# Tuning a minibinder against an ester cyclase

The target is an ester cyclase from Pseudonocardiaceae, or possibly one domain of it. Its binding site is formed mostly by helices and loops, with a small contribution from a strand.

Target sequence: MPDPTSDAEPDPLAVARELVDRLWNHADERAVAPLLEPGFVGRSPNWTESLDRDGLFRLVRAWRTGLPDLGLRVEDAVVQGQRVCLRTVVTGTHRGWLLGLPPTGLFCRATESLWLRFEHGRVAELWRQSCPLTVLDQLGLLPPEDAGPARRLGHALRTAGRLAALSVRFSRSGASR

Starting binder, 72 residues: SSESEKKRVIAVLKAFYPFMMAIEFANGDDDPDKRRDPKKIVDDLIEALEKGDESPDTVAMKMLQFLDRFFQ

Folding the sequences together gives this model.
Amino acid sequence: MPDPTSDAEPDPLAVARELVDRLWNHADERAVAPLLEPGFVGRSPNWTESLDRDGLFRLVRAWRTGLPDLGLRVEDAVVQGQRVCLRTVVTGTHRGWLLGLPPTGLFCRATESLWLRFEHGRVAELWRQSCPLTVLDQLGLLPPEDAGPARRLGHALRTAGRLAALSVRFSRSGASR
Amino acid sequence: SSESEKKRVIAVLKAFYPFMMAIEFANGDDDPDKRRDPKKIVDDLIEALEKGDESPDTVAMKMLQFLDRFFQ
């Protein structure tokens, strides 16, 4: 038997589902690490630079810090050869500091597309399409789509005041309040 | 979608500078050089949007990443 890995090579869809569940839903980086190729690369149109394994872990960790109840559900999947595409829904409640944004208590829901390319039974590349504007809108940070310049300015000033007040409250009360 | 999203993101960016300055002031940080960095970043992101060099989604993510580092 010249290829011992062929008998044990897992189904790409099963690996993809395990990866996203372990990482997003359970923060189990130890379980995810062996699912990734040593040269793993993460990419997204939203990022200027690619991420390695540790970068992917930091990204998910940052979102879990802001949304401690972060959850990911796979709604649909397409598999062809060494490629898997997942349509996912990500949810969470903004109860922690999310990338410098103070907790608003608001609920977030976003649909994402994840494209995984496999090599030797492991994920070699993860390409992620997300929509950060959807999250910002749900957090009340974007003015209404049909707002004119005056309403956009008014909304911006109220938003700055709201974020500042929340930041002071939670920063000053983080240990005692 | 594209032009409306651009204007909405510019509005958020313009709110973030006074927000960041208010937090620096509340924390007792009076270093004027820190104010210069947030203003430059916000202005650069607005310019990138207006020129069409970067999408609203990319600019939004960069803004959040900068904000995260700013408070660390």

The binder meets the site with helices 1 and 3. Each round applies one or more swaps to the working design, the best so far. All structures and outcomes here are computed, so real binding may differ.

## Round 1: R8H

The first swap is R8H, and the resulting binder is predicted to be far looser than the working design. In helix 1, R8 forms a salt bridge with the target's D137, hydrogen-bonds to the backbone of P143 and lies against L142, P143 and E145. With histidine, no reliable complex emerges. This shorter, mostly neutral side chain probably cannot replace arginine's reach and charge. R8 stays.

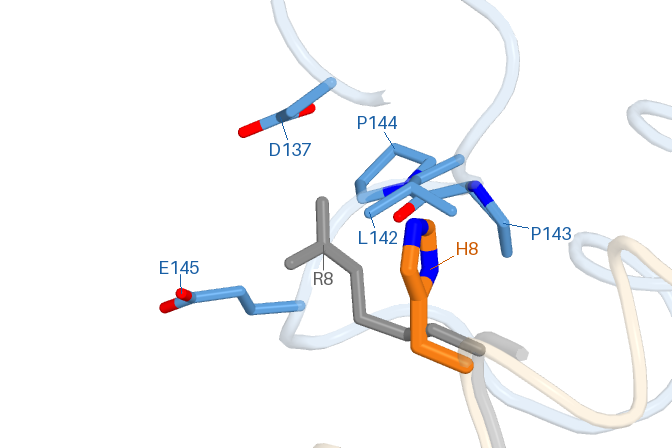
R8H laid onto the earlier pose, with the old side chain gray, the new one orange, and target residues D137 and L142 to E145 blue. Dashes in these pictures mark polar contacts in a single prediction; the text goes by what most predictions agree on, which may be fewer bonds.

## Round 2: F19E

F19E greatly weakens predicted affinity. F19, also in helix 1, rests on the target's A160, L163 and A164, whereas the glutamate variant cannot be placed with confidence. The likely cost is exchanging a large hydrophobic ring for a charge that this nonpolar patch cannot compensate. The swap is dropped.

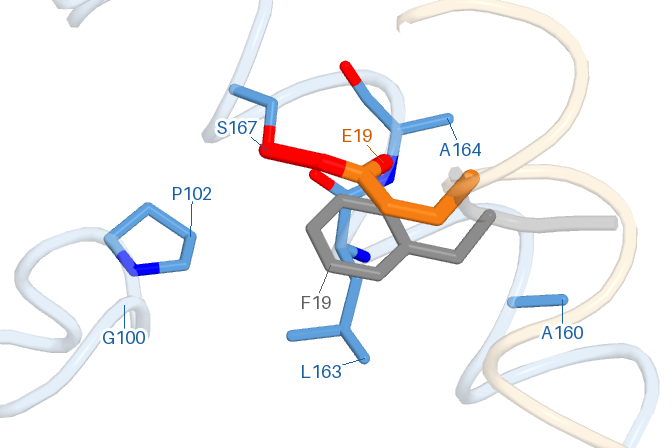
F19E beside target residues including A160, L163 and A164.

## Round 3: R8M + L67A

Given R8M + L67A, the variant is expected to fall far short of the working design. Methionine cannot make R8's salt bridge to the target's D137, and alanine shortens a helix 3 side chain that touches the target's G100 and L101. The binding mode becomes uncertain. Round 1 makes the loss of arginine a plausible cause, but the effects cannot be separated, and neither swap is kept.

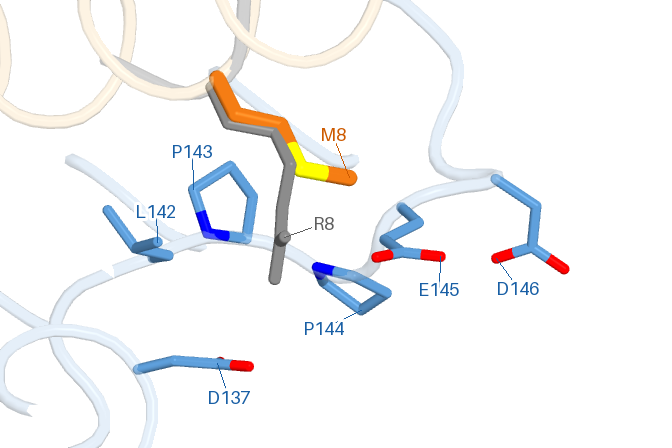
R8M laid onto the earlier pose, near the target's D137 and L142 to D146.

## Round 4: A11V

For A11V, the prediction is essentially no change in binding. A11 in helix 1 touches the target's P143 and R152, and valine keeps these contacts while also reaching A156. There seems to be room for a little more bulk, but no reward for it. Alanine remains.

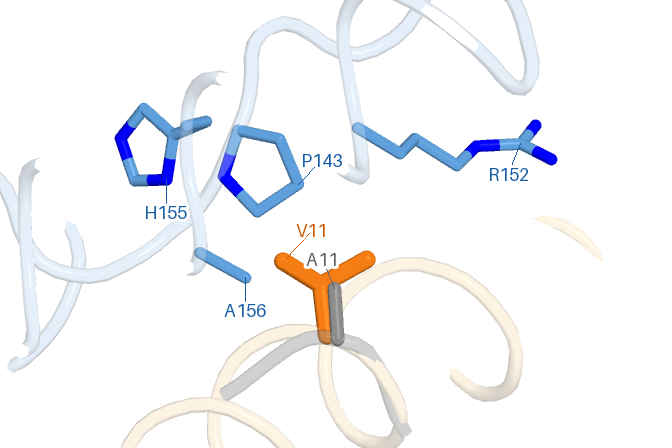
A11V with the target's P143, R152, H155 and A156.

## Round 5: R8Q

R8Q is expected to weaken binding severely. Glutamine can donate hydrogen bonds, but it is shorter than arginine and has no charge to pair with the target's D137. Again, no dependable pose is found. Together, the swaps at position 8 suggest that it needs both length and positive charge, and R8 is retained.

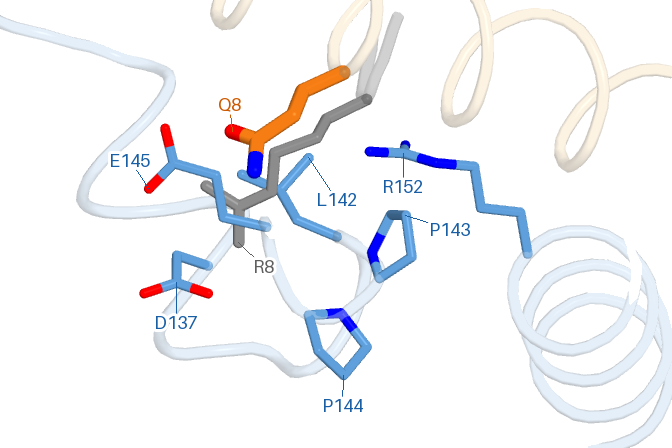
R8Q near target residues including D137, L142, P143 and E145.

## Round 6: R36K + D57N

R36K + D57N produces tighter predicted binding. Position 36, in helix 2, makes no lasting target contact as either residue. In helix 3, D57 lies against the target's P132 and L133. Asparagine keeps that fit, also touches C131 and hydrogen-bonds to the backbone of L133. A neutral amide may suit this partly nonpolar spot better than a carboxylate, although neither swap is tested alone. Both enter the working design.

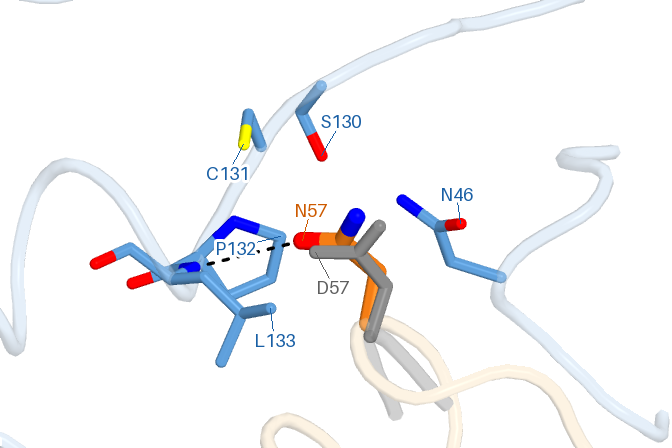
D57N with the target's N46 and S130 to L133.

## Round 7: A11S

With A11S, the binder is modelled to hold the target about as tightly as the working design does. Serine stays against the target's P143 and trades alanine's contact with R152 for a hydrogen bond to that residue's backbone. A new hydrogen bond need not help, since the hydroxyl must give up water to form it. A11 stays.

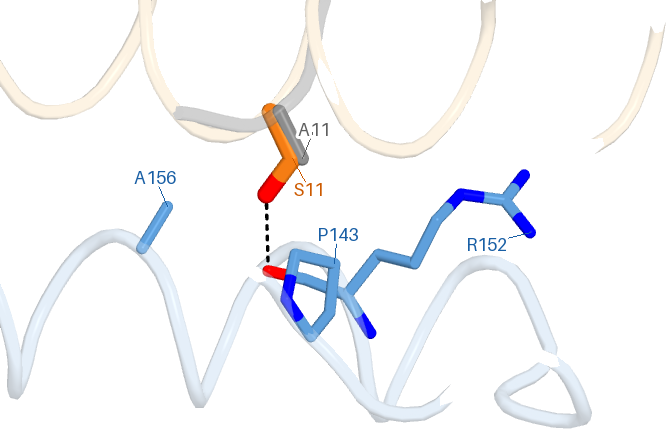
A11S beside the target's P143, R152 and A156.

## Round 8: L67M

L67M improves predicted affinity. Leucine touches the target's G100 and L101, while methionine touches only G100. Elsewhere, the binder's F19 gains contact with the target's P102. Flexible methionine may let the binder settle differently against this loop, but the local contacts alone do not explain the gain. M67 is carried forward.

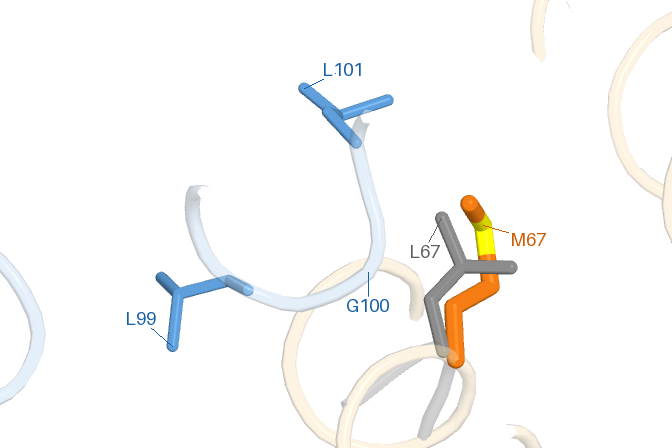
L67M next to the target's L99, G100 and L101.

## Round 9: A11K + M61S

The A11K + M61S variant is expected to bind far more weakly than the working design. Its position on the target is unresolved. Lysine puts a long, positive side chain where A11 adjoins the target's P143 and positively charged R152. In helix 3, serine removes most of the side chain with which M61 touches the target's P132. Crowding, repulsion or lost packing could each contribute, and both swaps are discarded.

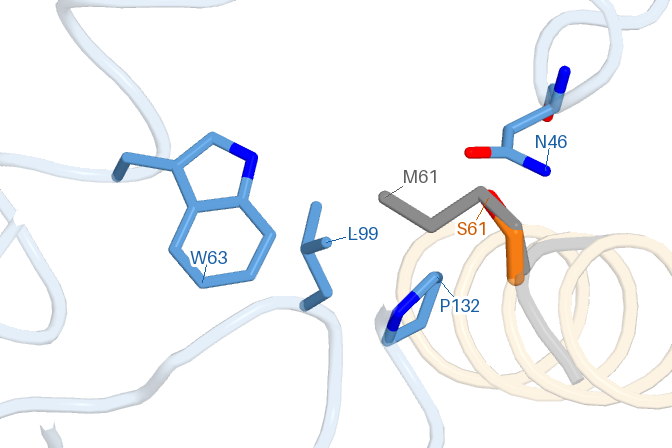
M61S laid onto the earlier pose, with the target's N46, W63, L99 and P132.

## Round 10: M61E + K62R + Q65F

For M61E + K62R + Q65F, all in helix 3, the computed result is a gain in binding. Where M61 touched the target's P132, glutamate forms a salt bridge with R128 and hydrogen bonds with N46, W47 and S130. R62 rests against the target's T48, which lysine only grazed. Q65 had no stable partner, but phenylalanine meets the target's W47, L59 and L99.

The chemistry looks complementary, with a carboxylate among hydrogen-bond donors and a ring among hydrophobic side chains. No single swap can be credited, and all three are adopted.

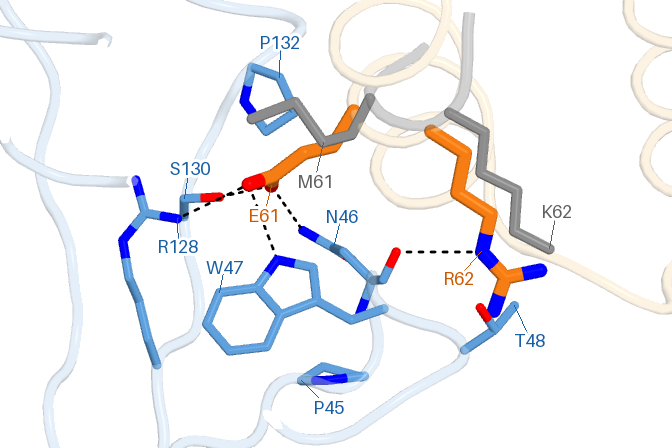
M61E and K62R among target residues including N46, W47, T48, R128 and S130.

## Round 11: P18W

P18W is expected to strengthen binding. Proline in helix 1 touches the target's A160, whereas tryptophan spreads across L153, A156 and L157. The binder's A60 also gains contact with the target's L133. Meanwhile, the binder's I23 and F65 lose touch with the target's S167 and L99, respectively, and its D68 loses a salt bridge to R172. The benefit may come from longer reach, from removing a proline that disrupts helical hydrogen bonding, or both. W18 joins the working design.

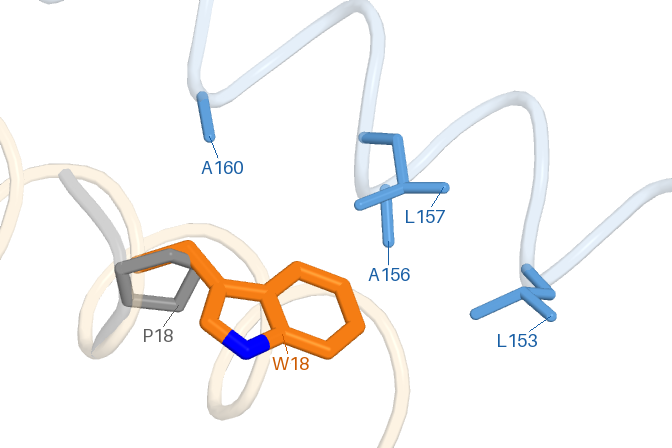
P18W against the target's L153, A156, L157 and A160.

## Round 12: I23M

I23M leaves predicted binding much as it was. Isoleucine in helix 1 touches the target's A164, and methionine extends to S167 as well. The added contact appears to be worth little, so I23 is kept.

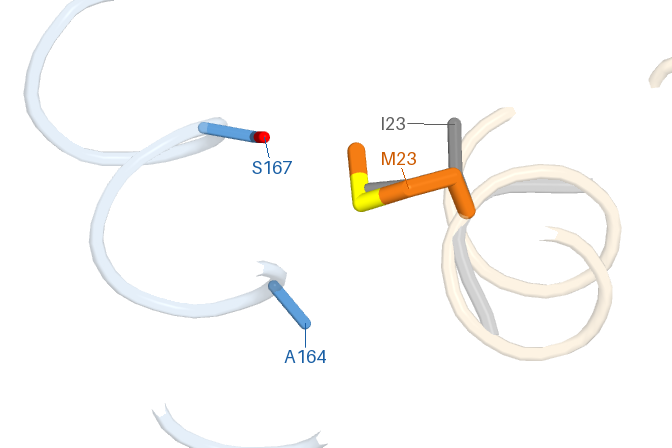
I23M near the target's A164 and S167.

## Round 13: T58A

The next swap, T58A, gives a binder predicted to be about as tight as the working design. T58 in helix 3 hydrogen-bonds to the target's N46 and the backbone of P45, while alanine merely touches N46. The binder's E61, R62 and F65 lose their links to the target's S130, T48 and W47, respectively, but its F16 gains the target's L136 and its F71 gains R172. These shifts may offset one another. T58 remains.

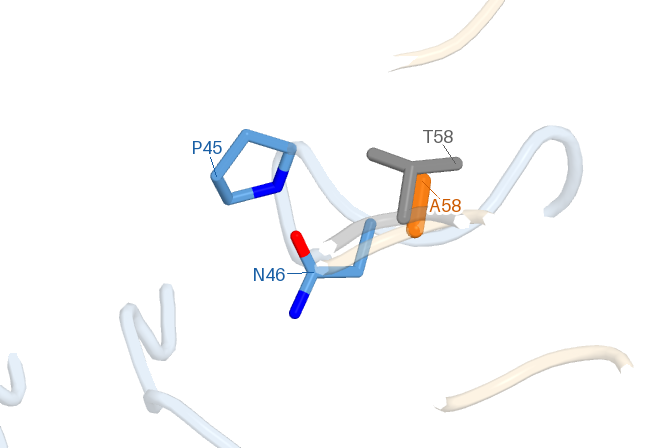
T58A beside the target's P45 and N46.

## Round 14: P32E

P32E has no clear effect on predicted affinity. Neither proline nor glutamate at this helix 2 position makes steady contact with the target, which fits the neutral result. The swap is not adopted.

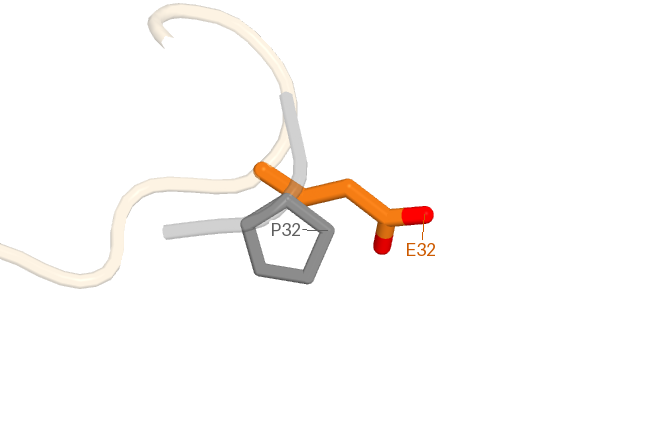
P32E, with no target residue close enough to be drawn.

## Round 15: W18R

Given W18R, the variant is expected to roughly equal the working design in binding. Arginine keeps tryptophan's contact with the target's L157 but gives up L153 and A156. Broad aromatic coverage therefore seems dispensable. What the two residues share, length and a better fit to a helical backbone than proline, may matter more. W18 stays.

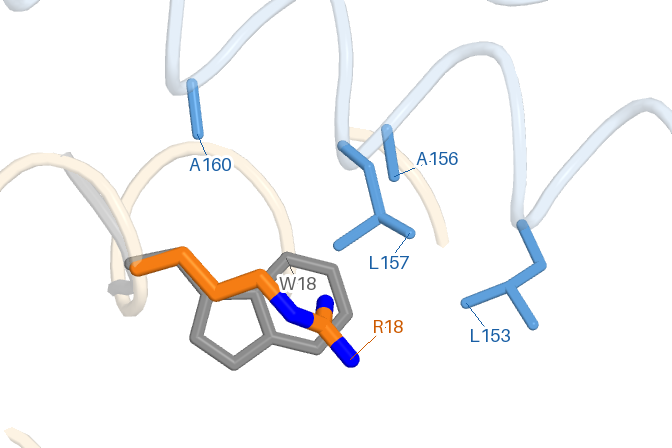
W18R with the target's L153, A156, L157 and A160.

## The final design

The best design is the one from round 11, carrying P18W + R36K + D57N + M61E + K62R + Q65F + L67M. It is predicted to bind far better than the starting binder, with a confidently modelled interface.

Final sequence: SSESEKKRVIAVLKAFYWFMMAIEFANGDDDPDKRKDPKKIVDDLIEALEKGDESPNTVAERMLFFMDRFFQ

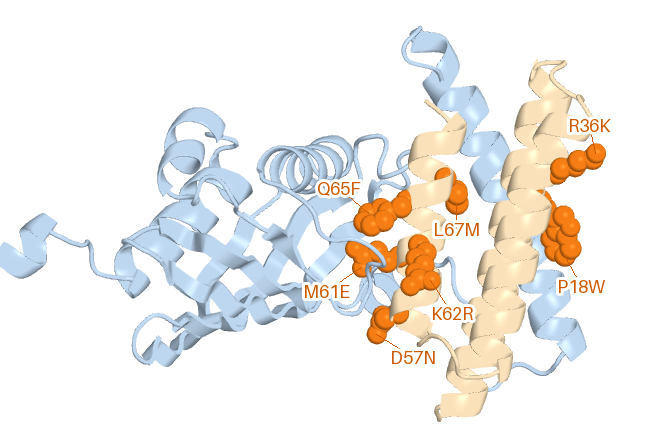
The final complex, with the target pale blue, the binder pale orange and the side chains that differ from the start as orange spheres.

## What this target wants from a binder

In helix 1, the predictions favor arginine at position 8, pairing with the target's D137 and the backbone of P143, and a large hydrophobic residue at 19, facing A160, L163 and A164. The binder's V12 and F16 extend this nonpolar face, though neither is varied. At position 18, a long side chain reaching the target's L157 is favored over proline, with tryptophan and arginine performing alike. Position 11 accepts alanine, valine or serine.

In helix 3, the predictions favor N57 against the target's L133, E61 facing R128 and nearby hydrogen-bond donors, R62 against T48, and F65 against W47 and L59. The evidence for these comes from combined swaps. Methionine is preferred to leucine at binder position 67, for reasons that remain unclear, while the unvaried L64 covers the target's L99, L101 and L136.

The changes to avoid, according to the predictions, are replacing R8, placing an acidic residue at 19, and combining lysine at 11 with serine at 61. The swaps tried at binder positions 23, 32 and 58 make little difference, a reminder that gaining or losing a contact does not by itself change predicted affinity.